The target was Large polyvalent protein associated domain-containing protein, or possibly one domain of it: MAQAIITKFVNPTATRNPRVKATGWNGSLTITWRDDLGVYGNHRAAAEELIKKFNARAGVEFEIVAGGELPDQSGYAFIVA

The starting antibody Fv, its heavy (H:) and light (L:) chains each numbered sequentially, was: VH: QVQLQQSGTELKKPGASVKISCKATGYTITDHSMEWIKQRPGHGLEWIGEISLRHNYINYNENFKGKATFTANTSSNTVYMQLSSLTSEDSAVYYCARELFLGGLDYWGQGTLVTVSA VL: DIVMTQSQKFMSTSVGDRVSVTCKASQNVYDVVAWYQEKPGQSPKTLIYSATTRHSGVPDRFTGSASGTDFTLTITNVQSEDLAEYFCQQAFYSPATFGGGTKLEIK

A model of the two together, with the target as the first chain:
């Protein structure tokens, strides 16, 4: 069964750098935006970190198999299997 | 159909600046990042940087900070790159290209030749 | 910066042949690799993205493949119009770096 992870850009605040929030079926996390990654790379990295966390917790080997832009253009969706 | 139409050939003297336009048709420039690429014989293709209007984000290759400046006009659906303090090293073909949602480039402009000579 | 190495700068082949252009990334780039074709006098054209996915309108004789940090563009049934320079690019890291290019000559 495939699962989904949604990533969204999080705007900077007076005290916080830009971020990307990844939300999946069993939790979420936020990574700080990295200038050494591209726009897609930042979203992909957030999803990869969340998958790593899920895989370690559950003892499985999920990986990204597909992706697409959200319909409202607010971020990305990744399909994990 | 997506098209990127760049402004024409530029002949410049050292120390001048140049502003290259990249007009997009077939999509709205707020929907995709735009990247700029430099091509010189013997130096291959160099990534200059990207502008994302959606993320309010511009990232320059360190080698081009202070050289290149990106701007945009959303009402004309056009992205610009200005090159300052031109030298002979800036003589090249410059491309704008649209970033694919999944990374990489899907559509390229026709290129703008900039020649800098005394 | 990520180095994309195309070890062969020139390759020569014949119409109908099979040829493979290789590209090696200096570290994991999560298969965020594209292949571009630049014909003489023309701007680059996107062939492959995400290492293996053909861009719209690209003939199926162009195939991308990946193994770890090794990426390959394979052209089967080479045609005379395939005379071009081929570039790989990683687009996971910034700056998004290109390989040095491989010029394909058709005998």

Nothing was measured in the laboratory; all structures and effects described here were computed.

## Trial 1: L:93

The edit L:Tyr93Lys replaced a CDR-L3 ring that packed against Leu37 of the target (target residues carry no prefix). Predicted affinity decreased sharply. The variant could not be placed reliably on the target, perhaps because a flexible, charged lysine is a poor substitute for a ring against leucine.

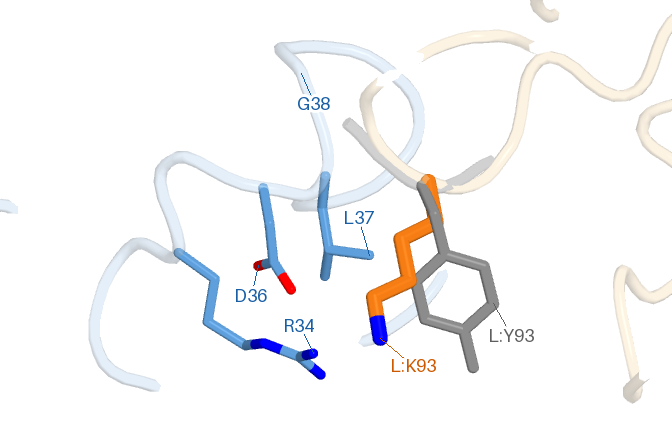
L:Tyr93Lys near target Asp36, Leu37 and Gly38, with the old side chain gray, the new one orange and target residues blue. These views use one predicted model apiece and draw its polar contacts as dashes; the description keeps to bonds found in a majority of the models.

## Trial 2: H:103 and L:93

In H:Gly103Asn + L:Tyr93Asn, the CDR-H3 glycine had only grazed Tyr40, while the tyrosine had rested on Leu37. The predicted effect was strongly negative. Again no dependable binding mode emerged. Losing the ring may have been enough, as in trial 1, but the glycine edit could have contributed.

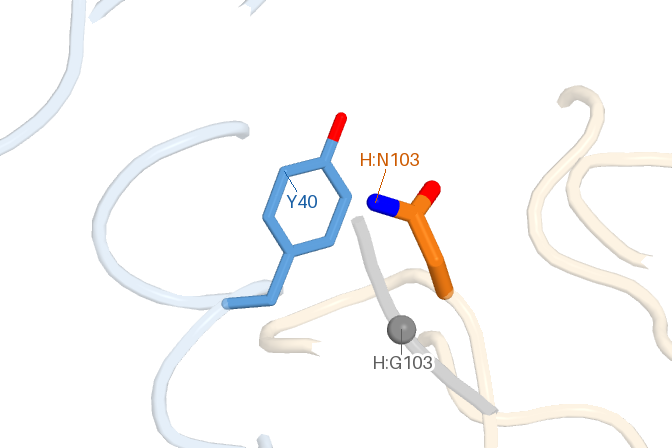
H:Gly103Asn near target Tyr40, with the variant laid onto the parent's pose.

## Trial 3: H:59 and L:94

H:Asn59Pro + L:Ser94Asn changed a CDR-H2 asparagine that hydrogen-bonded to the Asp35 backbone and a serine that lay against Asp36, with a hydrogen bond between their backbones. Computed binding went up, and the variant became the parent.

The proline made no lasting contact. L:Asn94 kept the serine's interactions, added hydrogen bonds to the backbones of Asp35 and Leu37, and packed on Leu37; H:Tyr57 also bonded to the Leu37 backbone. An amide seems well suited to this loop's exposed backbone, though neither edit was tested alone.

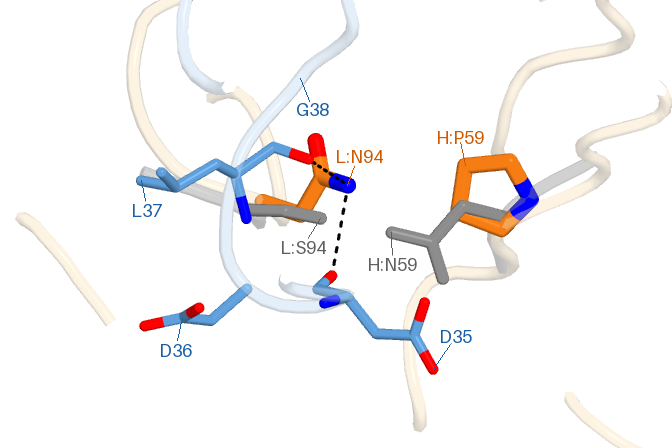
L:Ser94Asn and H:Asn59Pro beside target Asp35, Asp36, Leu37 and Gly38.

## Trial 4: H:52

H:Ser52Thr added a methyl group to a CDR-H2 residue that just brushed Val39. It was predicted to weaken binding. The threonine found no steady partner, and nearby H:His55 lost its packing on Trp33 and Val39, suggesting that extra bulk unsettled the loop.

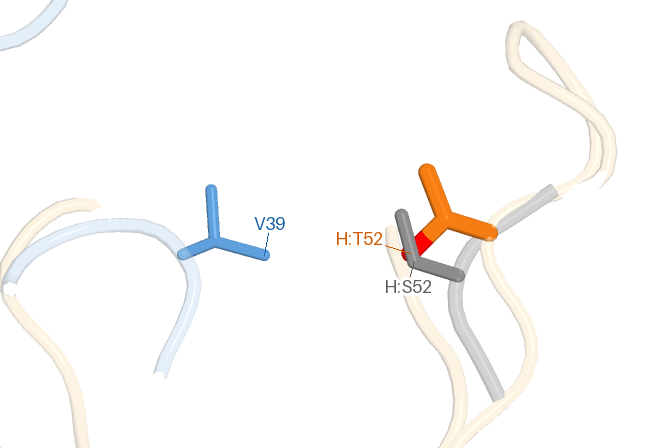
H:Ser52Thr near target Val39.

## Trial 5: H:52 and L:30

H:Ser52Tyr + L:Tyr30Phe altered the same serine beside Val39 and a CDR-L1 tyrosine at the fringe of Arg44 and Glu48. Predicted affinity decreased.

H:Tyr52 packed on Val39 and hydrogen-bonded to Glu69, L:Phe30 packed on Glu48, and contacts with Gln73 grew. However, H:Arg54 lost its salt bridge with Glu69, and H:His55 again left Trp33 and Val39. The new contacts may not have repaid what they displaced.

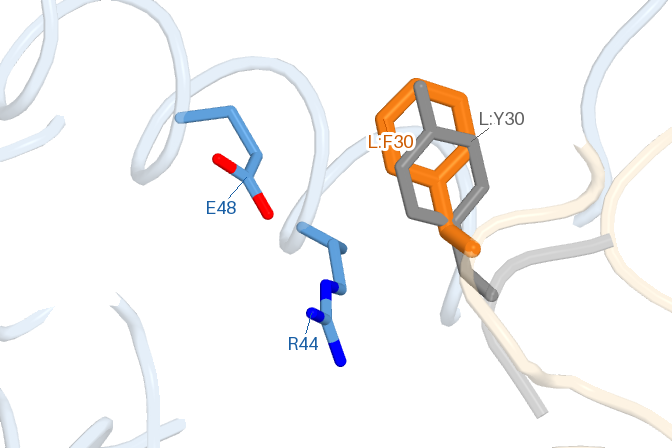
L:Tyr30Phe near target Arg44 and Glu48.

## Trial 6: L:30 and L:94

L:Tyr30Asp + L:Asn94Phe replaced the tyrosine near Arg44 and Glu48 and the asparagine bonded to the Asp35–Leu37 backbone. Computed binding went down steeply, and the complex had no trustworthy arrangement. Phenylalanine cannot make the amide's hydrogen bonds, and aspartate might repel Glu48; either could have been responsible.

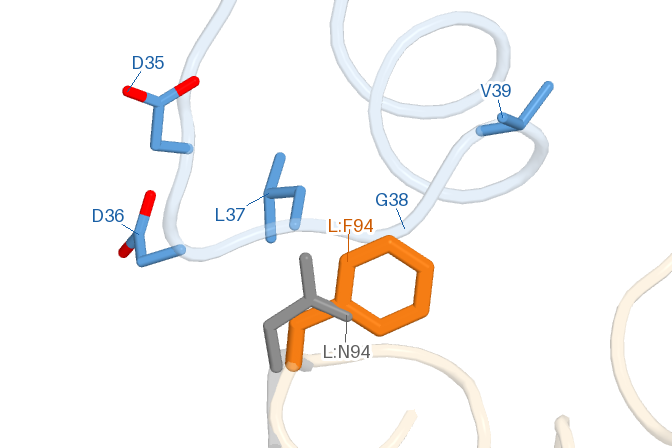
L:Asn94Phe near target Asp35 to Val39, with the variant laid onto the parent's pose.

## Trial 7: H:50 and H:101

Before H:Glu50Val + H:Phe101Trp, the glutamate had scarcely reached Val39. The CDR-H3 phenylalanine had packed on Glu69 and Gln73, its backbone hydrogen-bonded to Tyr76. The predicted effect was negative.

H:Val50 made no steady contact, while H:Trp101 added a hydrogen bond to Glu69 and packing on Tyr76. H:Tyr57 gained a bond to Trp33 but lost its hold on Leu37 and Val39, a shift that may have offset the gains.

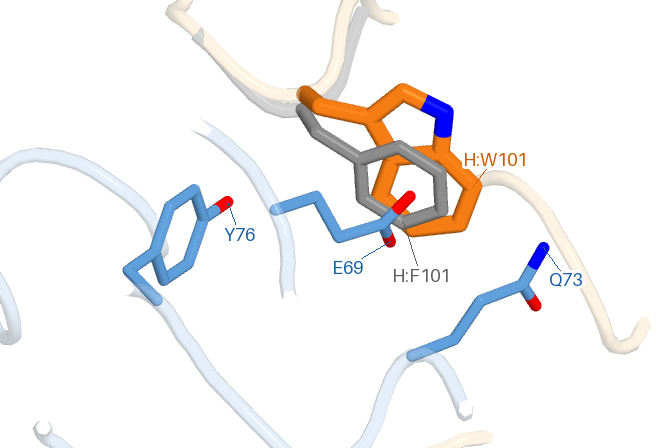
H:Phe101Trp among target Glu69, Gln73 and Tyr76.

## Trial 8: H:31 and L:92

H:Asp31Glu + L:Phe92Trp enlarged two residues. The CDR-H1 aspartate had touched Gln73; the phenylalanine had packed on Leu37, Gly41 and Arg44, with a backbone hydrogen bond to Gly38. Predicted affinity was essentially unchanged, so the parent stayed.

Both replacements kept the packing. The Gly38 bond disappeared while L:Asp31 gained a salt bridge with Arg44, possibly an even trade.

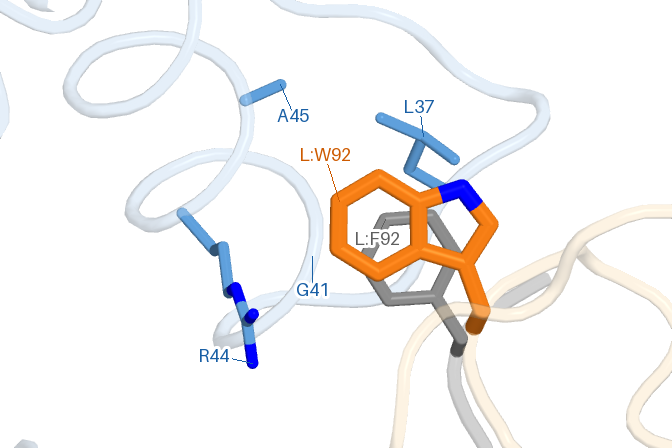
L:Phe92Trp beside target Leu37, Gly41, Arg44 and Ala45.

## Trial 9: H:57 and H:102

H:Tyr57Arg + H:Leu102Arg introduced two positive charges. The tyrosine had packed on Trp33, Asp35 and Val39 and bonded to the backbones of Asp35 and Leu37; the leucine had leaned on Tyr40. The pair was predicted to strengthen binding and was carried forward.

H:Arg57 stayed on Trp33 and formed a salt bridge with Asp35. H:Arg102 still touched Tyr40 but sat close to the like charge of Arg44. The salt bridge is the more plausible source of the gain, although it was not isolated.

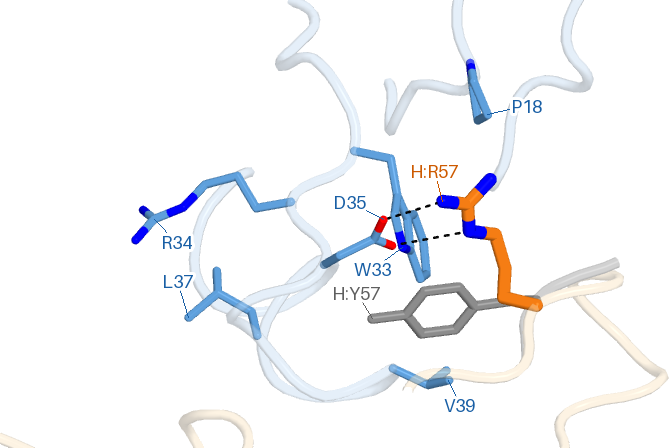
H:Tyr57Arg near target Pro18, Trp33, Asp35, Leu37 and Val39.

## Trial 10: H:55

H:His55Arg lengthened a CDR-H2 side chain that packed on Phe9 and Trp33. Predicted affinity increased greatly, making this the new parent.

The arginine kept both contacts and reached Pro18. H:Arg54 settled on Phe9 and H:Phe101 on Val39 and Gly75, while H:Arg57 left Trp33. Arginine's long chain and flat, charged tip suit aromatic surfaces, which probably helped seat the binder.

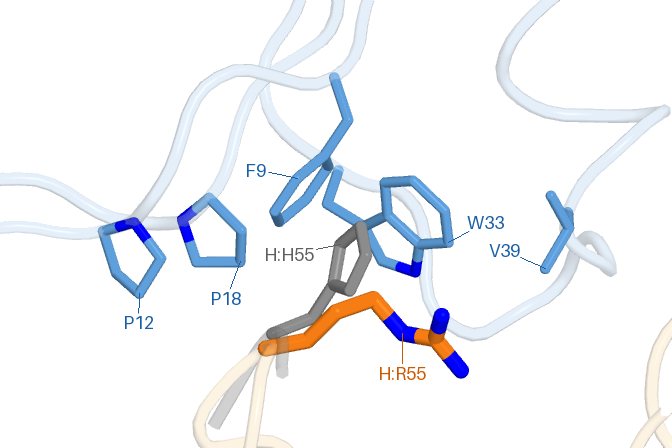
H:His55Arg near target Phe9, Pro18 and Trp33, with the old binder laid onto the new pose.

## Trial 11: L:93

L:Tyr93Asp put a short acid in place of the ring on Leu37. Computed binding went down by a wide margin. The aspartate only skimmed Asp36, Leu37 and Gly38. As with lysine and asparagine, loss of the ring's packing was the likely cost.

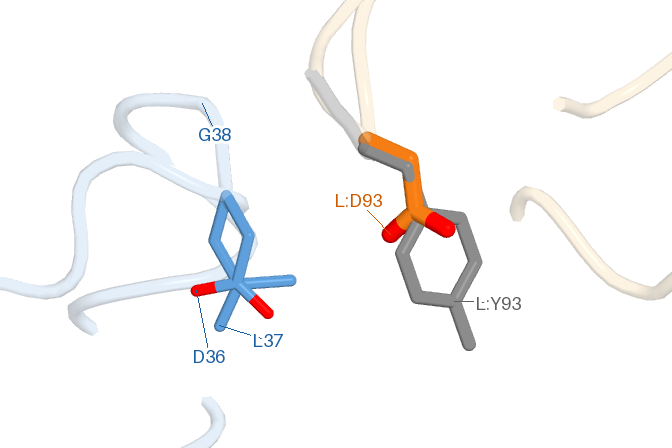
L:Tyr93Asp near target Asp36, Leu37 and Gly38.

## Trial 12: H:101

H:Phe101Tyr added a hydroxyl to the ring now nestled among Val39, Glu69, Gln73, Gly75 and Tyr76. The predicted effect was large and negative.

The tyrosine hydrogen-bonded to His43 but no longer packed on Gly75, and H:Arg55 slipped off Pro18. The site may be too snug for anything larger than phenylalanine.

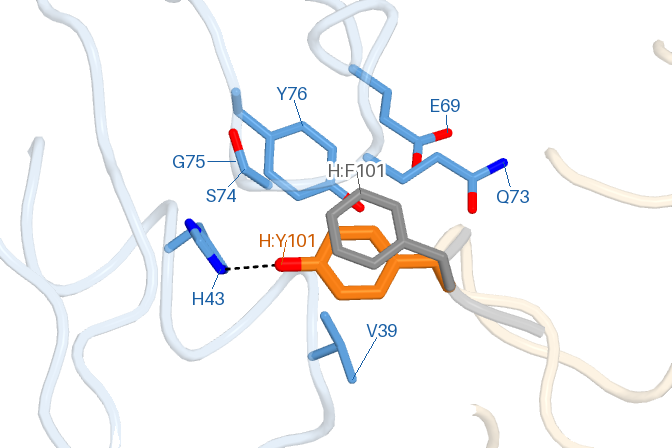
H:Phe101Tyr among target Val39, His43, Glu69, Gln73, Gly75 and Tyr76.

## Trial 13: H:55 and L:30

H:Arg55Glu + L:Tyr30Phe reversed the charge lying on Phe9, Pro18 and Trp33 and removed the hydroxyl from a ring now touching Tyr40 and Arg44. These edits were predicted to weaken binding.

H:Glu55 retained only Phe9, and L:Phe30 only Arg44. H:Arg54 left Phe9 and bonded to the Gln73 backbone, while H:Arg57 returned to Trp33, losing Pro18 and its Asp35 salt bridge. The shorter acid seemed unable to hold CDR-H2 in place.

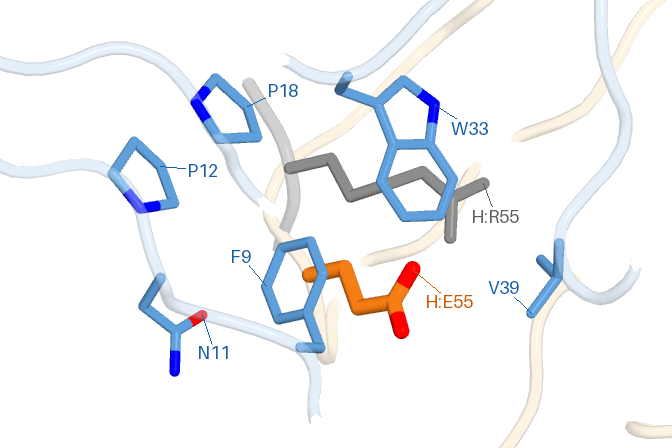
H:Arg55Glu near target Phe9, Pro18 and Trp33.

## Trial 14: H:101 and L:91

H:Phe101Trp + L:Ala91Gln enlarged the ring between Val39 and Tyr76 and an alanine that hardly touched Gly38. Predicted affinity decreased substantially.

The glutamine gained nothing. Like tyrosine before it, H:Trp101 lost Gly75, and H:Arg55 lost Pro18. Packing of H:Arg102 on Glu69 and L:Tyr30 on Tyr40 also went. Crowding at H:101 would fit, though the glutamine may have shared the blame.

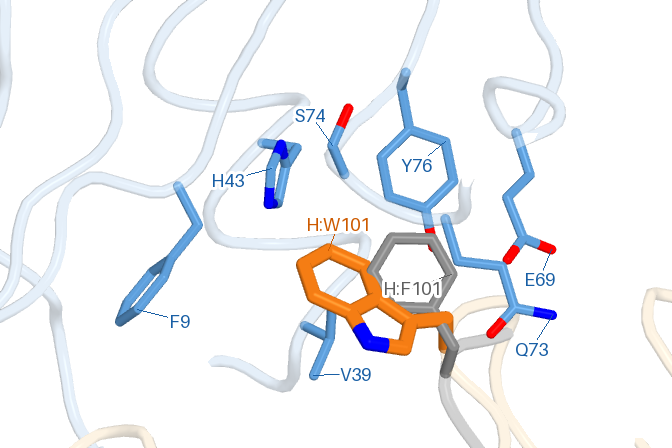
H:Phe101Trp among target Val39, Glu69, Gln73 and Tyr76.

## Trial 15: H:55 and L:30

H:Arg55Leu + L:Tyr30Arg replaced the arginine on Phe9, Pro18 and Trp33 and the tyrosine on Tyr40 and Arg44. Computed binding went down.

H:Leu55 packed on Phe9, Trp33 and Val39, but neither it nor H:Arg57 touched Pro18, and H:Arg54 left Phe9. L:Arg30 gave up Tyr40 and formed a salt bridge with Glu48, close to the positive Arg44. Shorter reach at H:55, repulsion at L:30 or both could explain the decline.

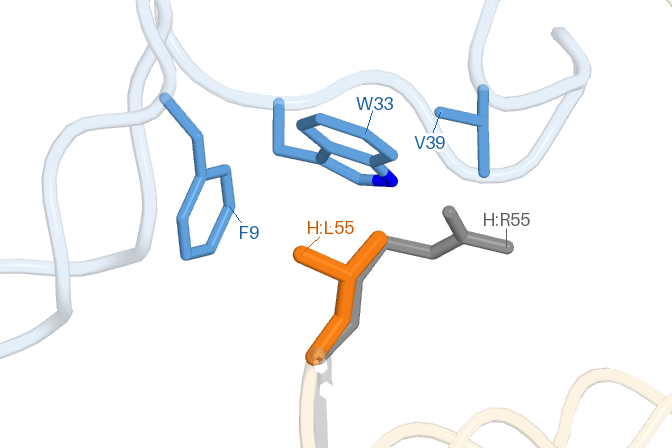
H:Arg55Leu near target Phe9, Trp33 and Val39, with the old binder laid onto the new pose.

## Trial 16: H:56 and H:102

In H:Asn56Arg + H:Arg102Gly, the asparagine had lightly touched Pro12, and the arginine had by now formed a salt bridge with Glu69. The predicted effect was positive, and both edits were kept.

H:Arg56 packed on Pro12 and hydrogen-bonded to the Thr13 backbone. H:Gly102 made only glancing contacts, H:Phe101 lost its backbone bond to Tyr76, and H:Arg55 lost Pro18. The new foothold may have outweighed these losses, or glycine may have eased strain in CDR-H3; the contacts do not settle it.

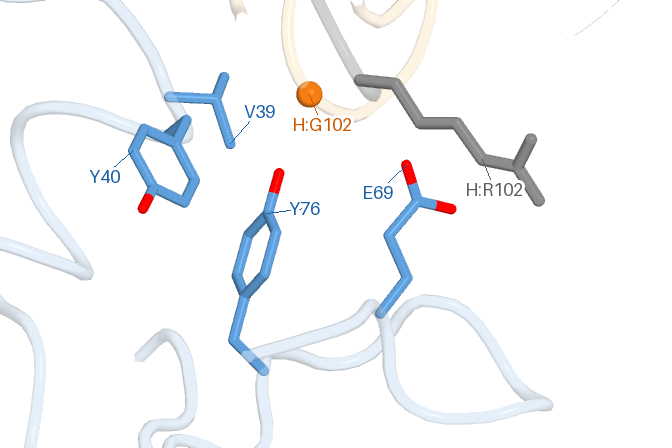
H:Arg102Gly near target Val39, Tyr40, Glu69 and Tyr76.

## Trial 17: L:50 and L:93

L:Ser50Phe + L:Tyr93Asp changed a CDR-L2 serine with no regular target partner and the tyrosine on Leu37. Predicted affinity decreased.

L:Phe50 packed on Tyr40, Glu69 and Tyr76, and H:Arg55 regained Pro18, but L:Asp93 again made only faint contact. The drop was smaller than in trial 11, so the new ring may have compensated in part, although the parents differed.

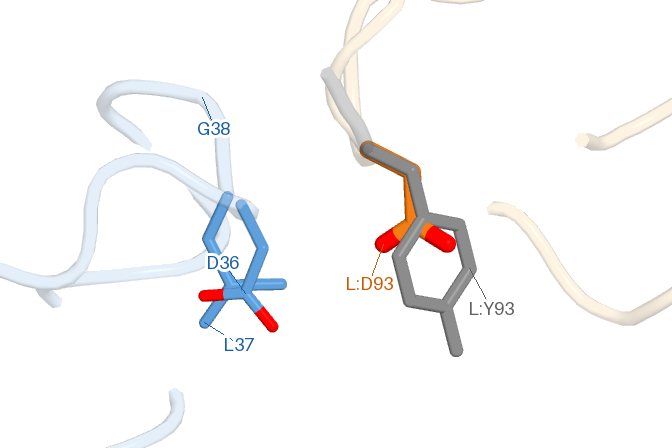
L:Tyr93Asp beside target Asp36, Leu37 and Gly38.

## The resulting design

The best design came from trial 16 and carried H:His55Arg + H:Asn56Arg + H:Tyr57Arg + H:Asn59Pro + H:Leu102Gly + L:Ser94Asn. It was predicted to bind far more strongly than the starting antibody, with a confidently modelled interface.

Its sequence was: VH: QVQLQQSGTELKKPGASVKISCKATGYTITDHSMEWIKQRPGHGLEWIGEISLRRRRIPYNENFKGKATFTANTSSNTVYMQLSSLTSEDSAVYYCARELFGGGLDYWGQGTLVTVSA VL: DIVMTQSQKFMSTSVGDRVSVTCKASQNVYDVVAWYQEKPGQSPKTLIYSATTRHSGVPDRFTGSASGTDFTLTITNVQSEDLAEYFCQQAFYNPATFGGGTKLEIK

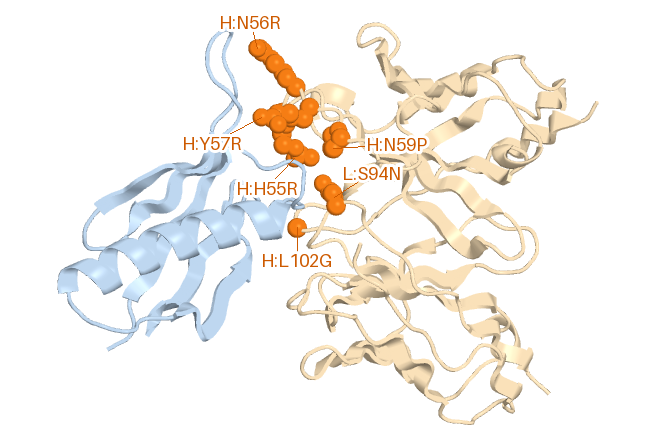
The final complex, with the target pale blue, the binder pale orange and side chains that differ from the start shown as orange spheres.

## What the target wants

The predictions favored a run of arginines in CDR-H2: H:Arg54 on Phe9, H:Arg55 on Phe9 and Trp33, H:Arg56 on Pro12 and Thr13, and H:Arg57 on Pro18 with a salt bridge to Asp35. Only H:Arg55 was shown to help by itself. In CDR-H3, they favored phenylalanine at H:101, between Val39 and Tyr76, while H:102 could do without a side chain.

On the light chain, they favored aromatic rings at L:92 and L:93 against Leu37, an amide at L:94 for the Asp35–Leu37 backbone, and keeping L:Tyr30 beside Tyr40 and Arg44.

They argued against small polar or charged replacements for L:Tyr93, larger rings at H:101 and extra bulk at H:52, and, on the evidence of paired edits only, against glutamate or leucine at H:55 and phenylalanine at L:94. A new hydrogen bond or salt bridge often failed to raise predicted affinity when existing packing was lost with it.